The surface this binder covers on its target, a DUF5680 domain-containing protein from Yersinia, is made of strands and their neighbouring loops. It offers a mixture of nonpolar side chains, charged groups and exposed backbone. The binder is a 91-residue minibinder that meets it with two helices.

Target sequence: MKRNFDNLERFLVKAKLATYAGQGDLASIKPALIGSKQLEFSENGMSYSDIYLGMNYFSGLEVVYEHGSPLWAMSYSGGVKTNSSNEDVKRIYSFLRKALKTISTDAPFRGSPFLIENDMSYSNNYCGDVQRFNGNESIKIDNREVYSLTYSGGILL

Starting binder sequence: NFDASGMSGPEKKAMAKKIEARKAEIESAMYALMTTNNKLAAALMRVLESEDGGDNEEIARRLRKAMAEVQRPIDALDEELKALNKAKRAL

Folding the sequences together gives this model.
Amino acid sequence: MKRNFDNLERFLVKAKLATYAGQGDLASIKPALIGSKQLEFSENGMSYSDIYLGMNYFSGLEVVYEHGSPLWAMSYSGGVKTNSSNEDVKRIYSFLRKALKTISTDAPFRGSPFLIENDMSYSNNYCGDVQRFNGNESIKIDNREVYSLTYSGGILL
Amino acid sequence: NFDASGMSGPEKKAMAKKIEARKAEIESAMYALMTTNNKLAAALMRVLESEDGGDNEEIARRLRKAMAEVQRPIDALDEELKALNKAKRAL
Repeated sequence: MKRNFDNLERFLVKAKLATYAGQGDLASIKPALIGSKQLEFSENGMSYSDIYLGMNYFSGLEVVYEHGSPLWAMSYSGGVKTNSSNEDVKRIYSFLRKALKTISTDAPFRGSPFLIENDMSYSNNYCGDVQRFNGNESIKIDNREVYSLTYSGGILL
Repeated sequence: NFDASGMSGPEKKAMAKKIEARKAEIESAMYALMTTNNKLAAALMRVLESEDGGDNEEIARRLRKAMAEVQRPIDALDEELKALNKAKRAL
């Protein structure tokens, strides 16, 4: 049941590094939903789309298509805790981007299980695998949680 | 109990370096422990979704116990990280 998903896992890592985890605006396209942002990446008959709304708190959906048919999806929502200053928000999302660059094929959903930079720590707890999963990521400054996000998804077929 | 009062500039720099070295060790340990916990959670999910009813309660109990045993050092390292951040601020 699991063996045919190695290509999907590798593609997800490539796609996420090419979009919001890595290169950013190079993947931006005109979004399908008013007020949203949409990032895309395509390679060899597979395509990845990530569409989301919001800024400090946001909600979104990632979909992988294989030859035009939806194969895999992940929904997510989360963001910075209320009352954060604009400077703190920038620090948090800068660190989040660094954490998301640690994505690997072992768990191609978000960042590594744990990462520290100065007074900030990132953690990512999940269960399941690419076929069906759910998880939570968070960022703390000095043990105070300042960001959290939940996600879930899996194979659509 | 950490007390920075009376430390010289060089002593503060040496302590800051020791703190950052220990935080790097914590990062590595937490990565490994949380990776293990995630794999145990995945195994537990497969057991709870399985239709084999006879052994599943005992297997799930063992997996929950293993996860709790992994969680203890995770919690302890998190508390140590909190203490290290406090000590760093006092320098």

Every structure and every effect on binding described here comes from computation, not experiment. Each mutant is compared with the parent sequence, meaning the best design so far. Residues numbered above 100 belong to the target, and all others named here belong to the binder.

Met30, on the binder's first helix, rests against the target's Phe114. What does the swap M30E do?

Prediction: The mutant is predicted to bind far more weakly and is set aside. No reliable bound arrangement emerges, probably because a charged carboxylate is a poor substitute for methionine against an aromatic ring.

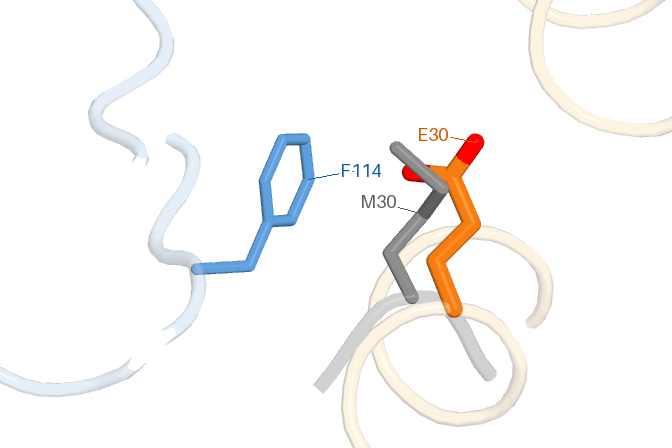
M30E overlaid on the parent's pose, with the old side chain in gray, the new one in orange and the target's Phe114 in blue. In every panel, a dashed line is a polar contact in that particular model; the description keeps to bonds found in a majority of the models.

Ser28, also on the first helix, has no steady contact with the target. How does S28K fare?

Prediction: This swap is predicted to stabilize the complex greatly, and it joins the parent sequence. Lys28 has no steady partner either, so contacts do not explain the gain. Lysine's greater preference for helices may contribute.

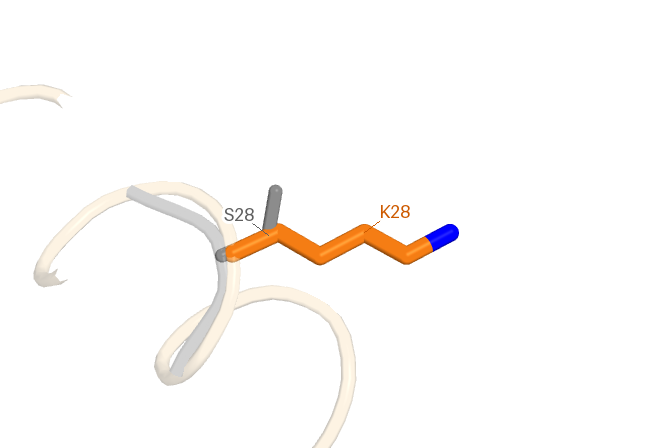
S28K, with no target residue near enough to be drawn.

On the second helix, Asp78 forms a salt bridge with the target's Lys140. What follows from lengthening it with D78E?

Prediction: Modelled binding is about the same, and Asp78 stays. Glu78 keeps the bridge and makes a backbone hydrogen bond with Asn143, suggesting that either acid can serve here.

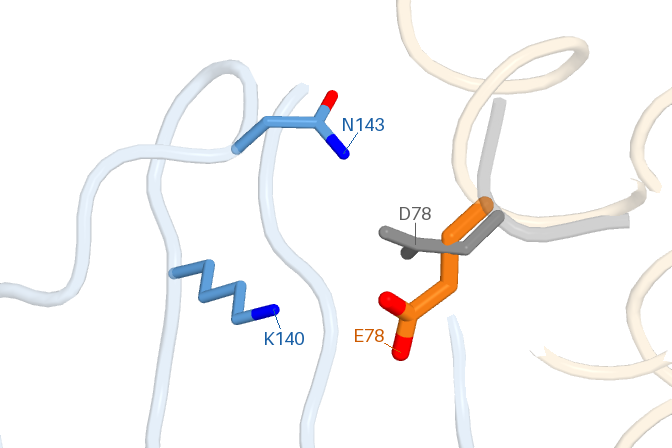
D78E with the target's Lys140 and Asn143.

With Lys28 in place, Met30 still lies against Phe114. What does M30E do in this background?

Prediction: Again the swap is predicted to destabilize the complex severely, and Met30 is retained. The mutant cannot be placed on the target with confidence, consistent with a need for nonpolar contact at Phe114.

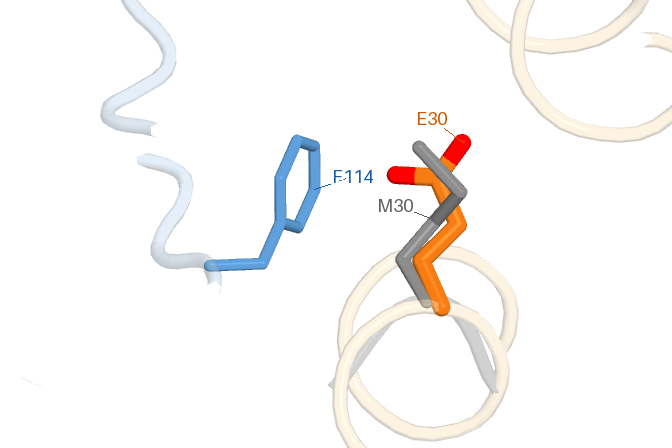
M30E superimposed on the pose of the Lys28 parent, beside the target's Phe114.

Glu27, on the first helix, touches Leu115 and Ile116 and hydrogen-bonds to the backbone of Ile116. How does the nonpolar swap E27I compare?

Prediction: Much weaker binding is expected, so Glu27 remains. Ile27 contacts Phe114 and Ile116, but the hydrogen bond disappears, as does the bridge from Asp78 to Lys140. Nonpolar contact apparently cannot replace this polar anchor.

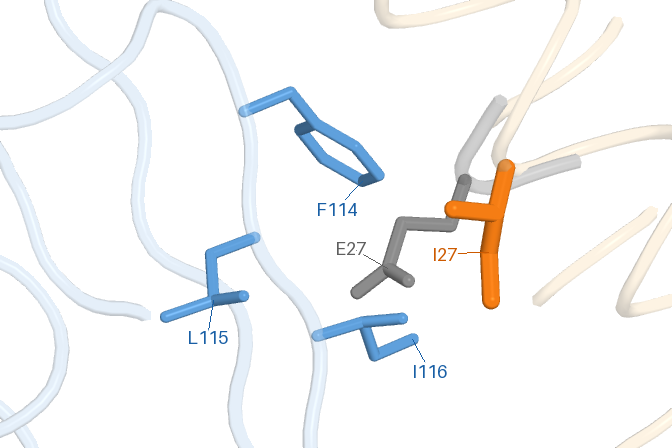
E27I with the target's Phe114, Leu115 and Ile116.

Further along the first helix, Ala41 sits against the target's Cys127. What happens with the larger side chain of A41L?

Prediction: The swap is predicted to destabilize the complex strongly and is dropped. Leu41 still touches Cys127, but Met34 loses Ser123 and Met45 loses Arg132. The added bulk may prop the helix away from the target.

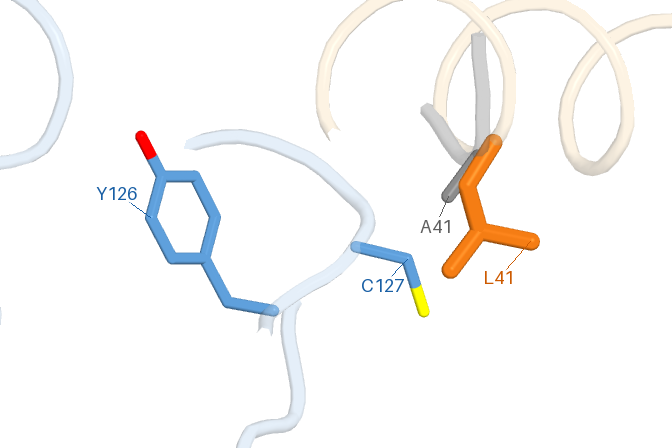
A41L beside the target's Tyr126 and Cys127.

One turn on, Met45 lies against Cys127 and Arg132. What is the effect of M45I?

Prediction: This mutant is predicted to bind much more weakly, and Met45 stays. It has no dependable docked structure. Isoleucine is shorter and branches near the backbone, so it plausibly lacks the reach and flexibility this site needs.

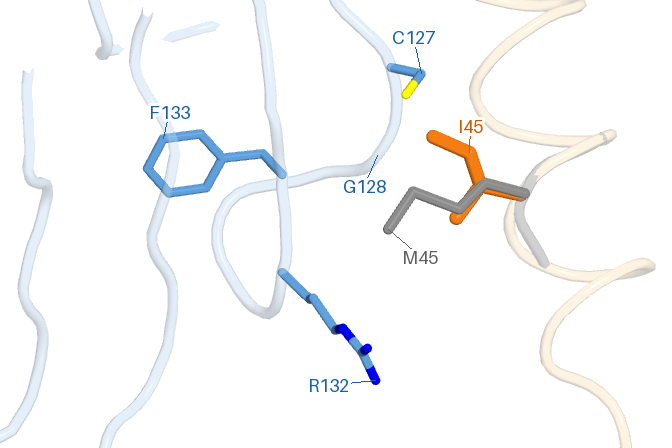
M45I overlaid on the parent's pose, with the target's Cys127, Gly128, Arg132 and Phe133.

Tyr31, on the first helix, covers the target's loop residues Ser112 and Pro113. What comes of Y31Q?

Prediction: A large destabilization is predicted, and the parent sequence keeps tyrosine. The mutant's position on the target is uncertain. Aromatic rings often stack well on proline, and glutamine probably cannot supply a comparable surface.

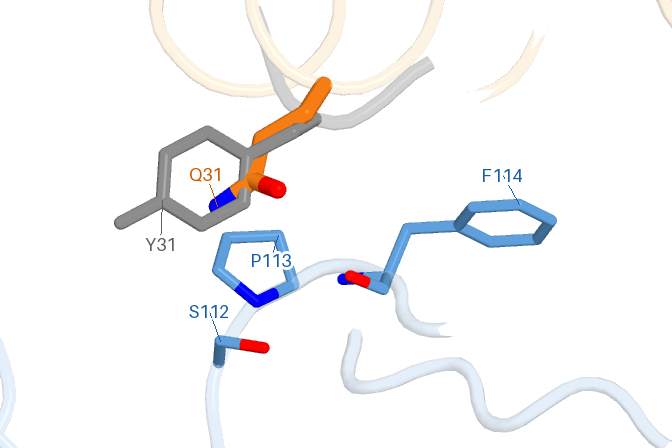
Y31Q placed on the parent's pose near the target's Ser112, Pro113 and Phe114.

In the parent sequence, Glu49 of the first helix forms a salt bridge with Arg132. What does E49K do?

Prediction: The mutant is predicted to bind more weakly and is not kept. Lys49 only grazes Arg132, and the likely cost is the exchange of an attractive pair for two positive charges.

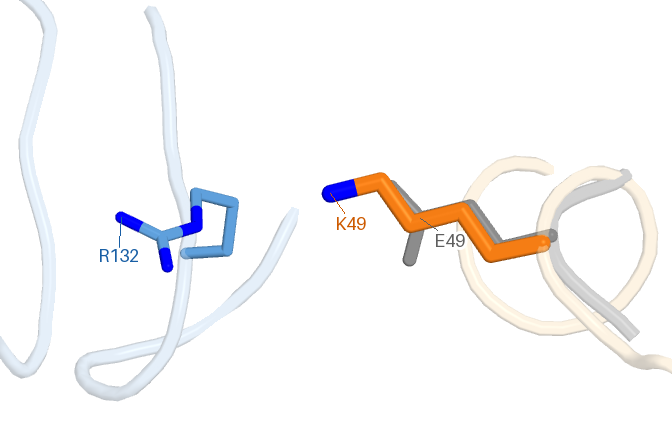
E49K with the target's Arg132.

What if the same Glu49, paired with Arg132, is shortened by E49D?

Prediction: Computed binding hardly changes, and Glu49 stays. Asp49 keeps the salt bridge. Together, the two swaps suggest that negative charge matters more here than length.

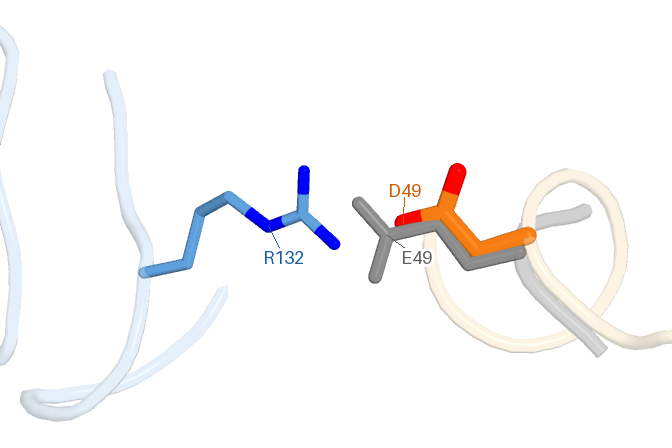
E49D with the target's Arg132.

Met34, on the first helix, contacts Pro113, Phe114 and Ser123. How does M34L fare?

Prediction: The complex is predicted to be about as stable as before, so the parent sequence is unchanged. Leu34 touches Pro113 and Phe114 but not Ser123, which suggests that this last contact is dispensable.

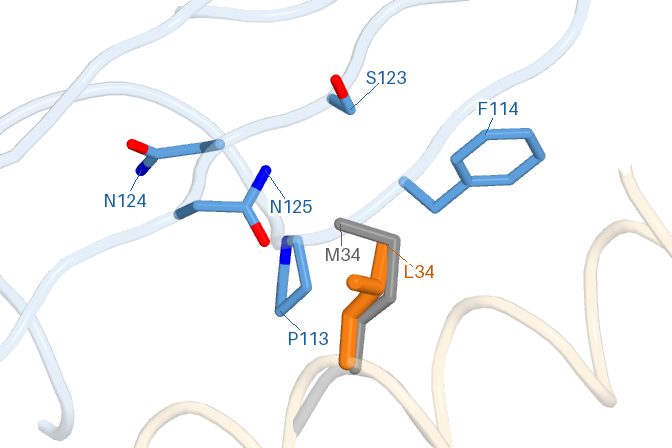
M34L among the target's Pro113, Phe114, Ser123, Asn124 and Asn125.

A turn away, Asn38 hydrogen-bonds to the backbone of Asn124 and Tyr126 and rests against Tyr126. What follows from N38L?

Prediction: The swap is predicted to destabilize the complex greatly and is discarded. No convincing bound structure is found. Leucine is close to asparagine in size, but its side chain cannot hydrogen-bond, probably leaving the target's strand backbone without a partner.

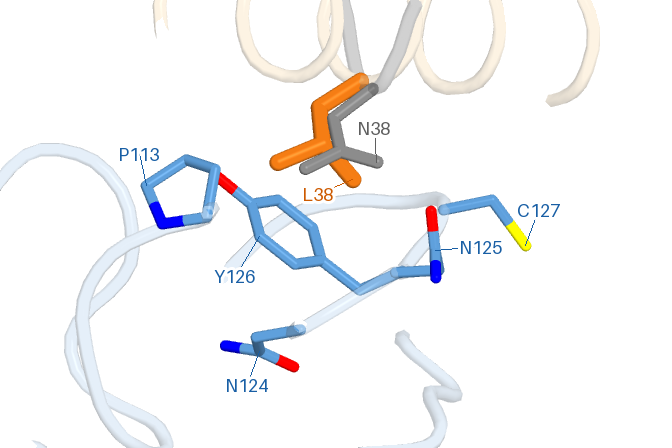
N38L overlaid on the parent's pose, with the target's Pro113, Asn124, Asn125, Tyr126 and Cys127.

Back at Met34, which touches Pro113, Phe114 and Ser123, what does M34H bring?

Prediction: This mutant is predicted to bind more tightly and becomes the parent sequence. His34 keeps Pro113 and Phe114 and adds a hydrogen bond to Asn125. Elsewhere, Asn38 gains contact with Asn125, Glu79 hydrogen-bonds to Asn143 and Lys82 reaches Asp142, while Tyr31 loses Ser112. Since leucine kept the same two packing partners without a gain, histidine's hydrogen bond is a plausible source of the benefit.

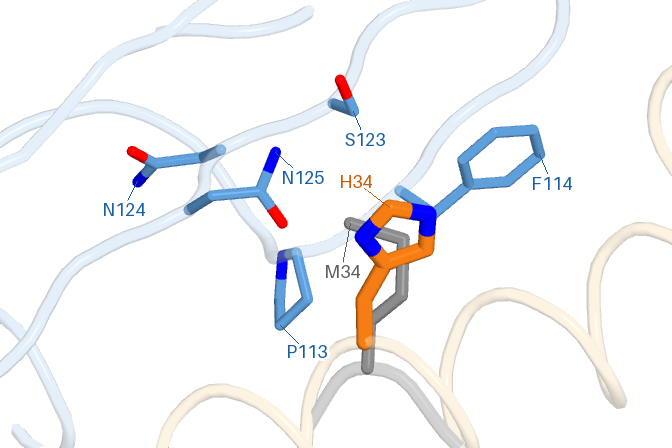
M34H among the target's Pro113, Phe114, Ser123, Asn124 and Asn125.

With His34 present, Glu27 still touches Leu115 and Ile116 and bonds to the latter's backbone. How does E27I behave now?

Prediction: Once more, far weaker binding is predicted, and Glu27 is retained. Ile27 touches only Ile116, while Asn85 trades its contact with Asp119 for a hydrogen bond to Asp142. The backbone bond is missing in both backgrounds, making its loss the likely cause.

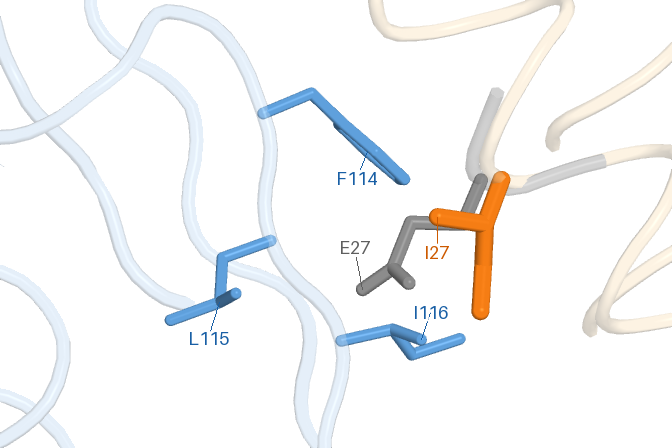
E27I in the His34 parent, with the target's Phe114, Leu115 and Ile116.

Thr35, on the first helix, lightly brushes Pro113. What is the effect of T35S?

Prediction: Predicted binding is essentially unchanged, and Thr35 stays. Ser35 makes the same glancing contact, and Ala42 loses Gly128. Threonine's extra methyl group seems to contribute little.

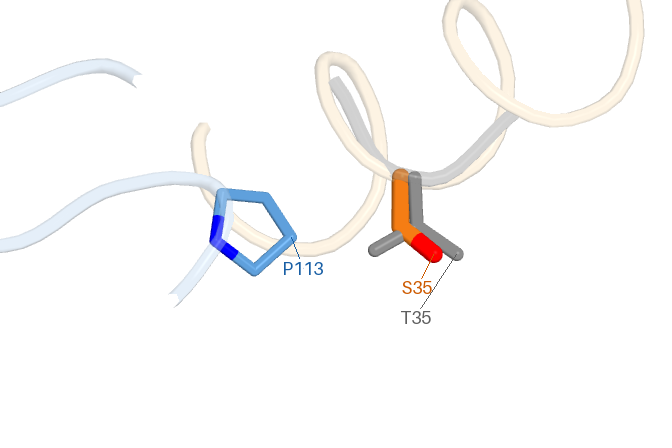
T35S beside the target's Pro113.

Asn38 now lies against Asn125 and Tyr126 while bonding to the backbone of Asn124 and Tyr126. What happens with N38E?

Prediction: The mutant is predicted to bind far more weakly and is set aside. Glu38 keeps the packing but neither hydrogen bond. Ala42 loses Gly128, and both Met45 and Glu49 lose Arg132, although Asn85 gains a hydrogen bond to Asp142. Glutamate is longer and lacks the amide's hydrogen-bond donor, so it probably cannot match this backbone.

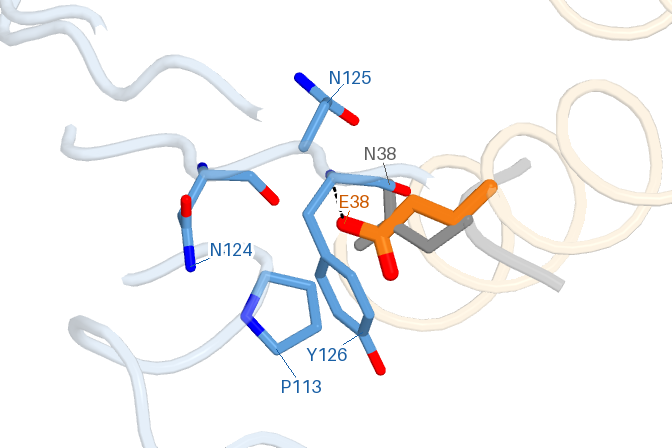
N38E with the target's Pro113, Asn124, Asn125 and Tyr126.

Lys82, on the second helix, leans on the loop residues Asp142 and Asn143. What does K82A do?

Prediction: The modelled complex is about equally stable, and Lys82 remains. Ala82 touches only Asp142, while Asn38 loses Asn125 and Ala42 loses Gly128. Neither lysine's length nor its charge appears essential here.

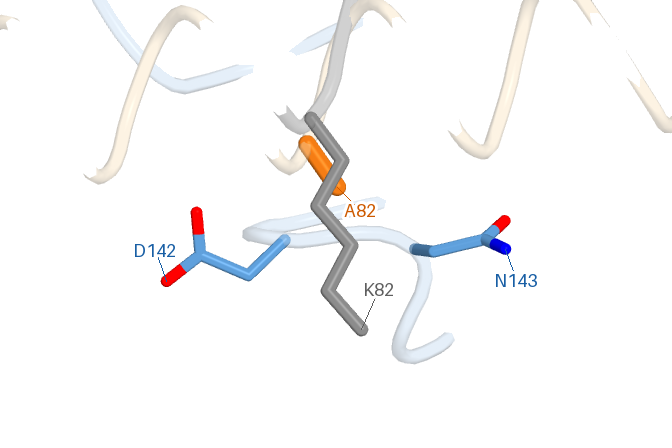
K82A with the target's Asp142 and Asn143.

What if Asn38, with its two bonds to the target's backbone and its contacts with Asn125 and Tyr126, undergoes the swap N38G?

Prediction: This swap is predicted to destabilize the complex severely, so Asn38 stays. Gly38 scarcely reaches Tyr126 and Cys127, and Ala42 loses Gly128. Glycine may also loosen the helix, but the simplest inference from all three swaps here is that the amide's hydrogen bonds are needed.

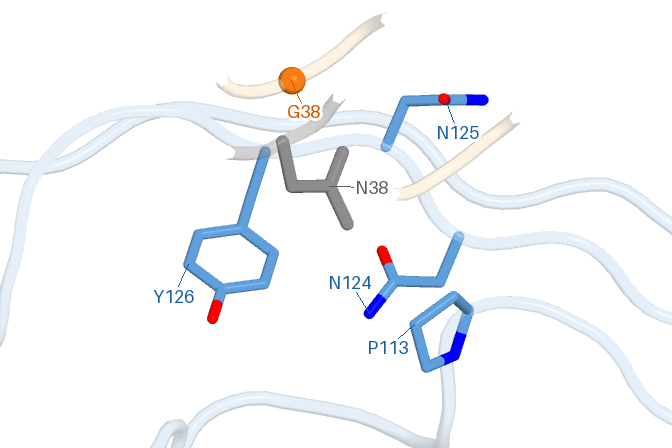
N38G with the target's Pro113, Asn124, Asn125 and Tyr126.

The best design overall carries S28K and M34H. It has a confidently modelled interface and is predicted to bind far more tightly than the starting sequence.

Final binder sequence: NFDASGMSGPEKKAMAKKIEARKAEIEKAMYALHTTNNKLAAALMRVLESEDGGDNEEIARRLRKAMAEVQRPIDALDEELKALNKAKRAL

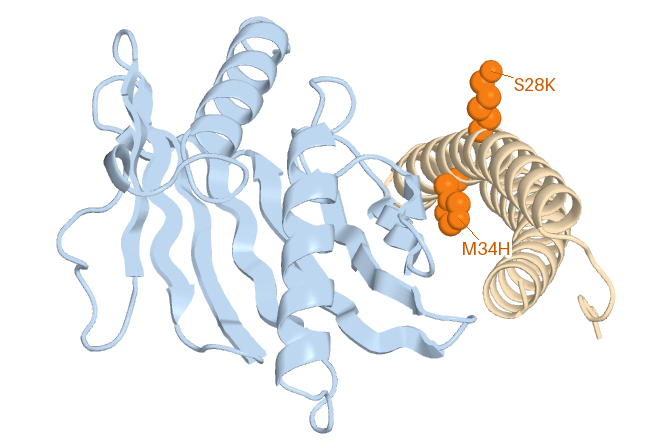
The whole final complex, with the target in pale blue, the binder in pale orange and side chains that differ from the start as orange spheres.

Against this target, the predictions favor a first helix that combines backbone hydrogen bonds with closely fitted packing. Glu27 bonds to the target's backbone at Ile116, and Asn38 does so at Asn124 and Tyr126. Around them, the preferred side chains are nonpolar Met30 on Phe114, aromatic Tyr31 on Pro113, small Ala41 at Cys127 and flexible Met45 across Cys127 and Arg132. Histidine, able both to pack and to hydrogen-bond, is favored at position 34, and lysine is favored at 28 despite having no steady target contact.

Either acid serves at position 49, facing Arg132, and at 78, facing Lys140, while positions 35 and 82 tolerate the smaller residues tried. The predictions argue against a negative charge at 30, a positive charge at 49, extra bulk at 41, early branching at 45, removing the ring at 31, and giving up the hydrogen bonds at 27 or 38.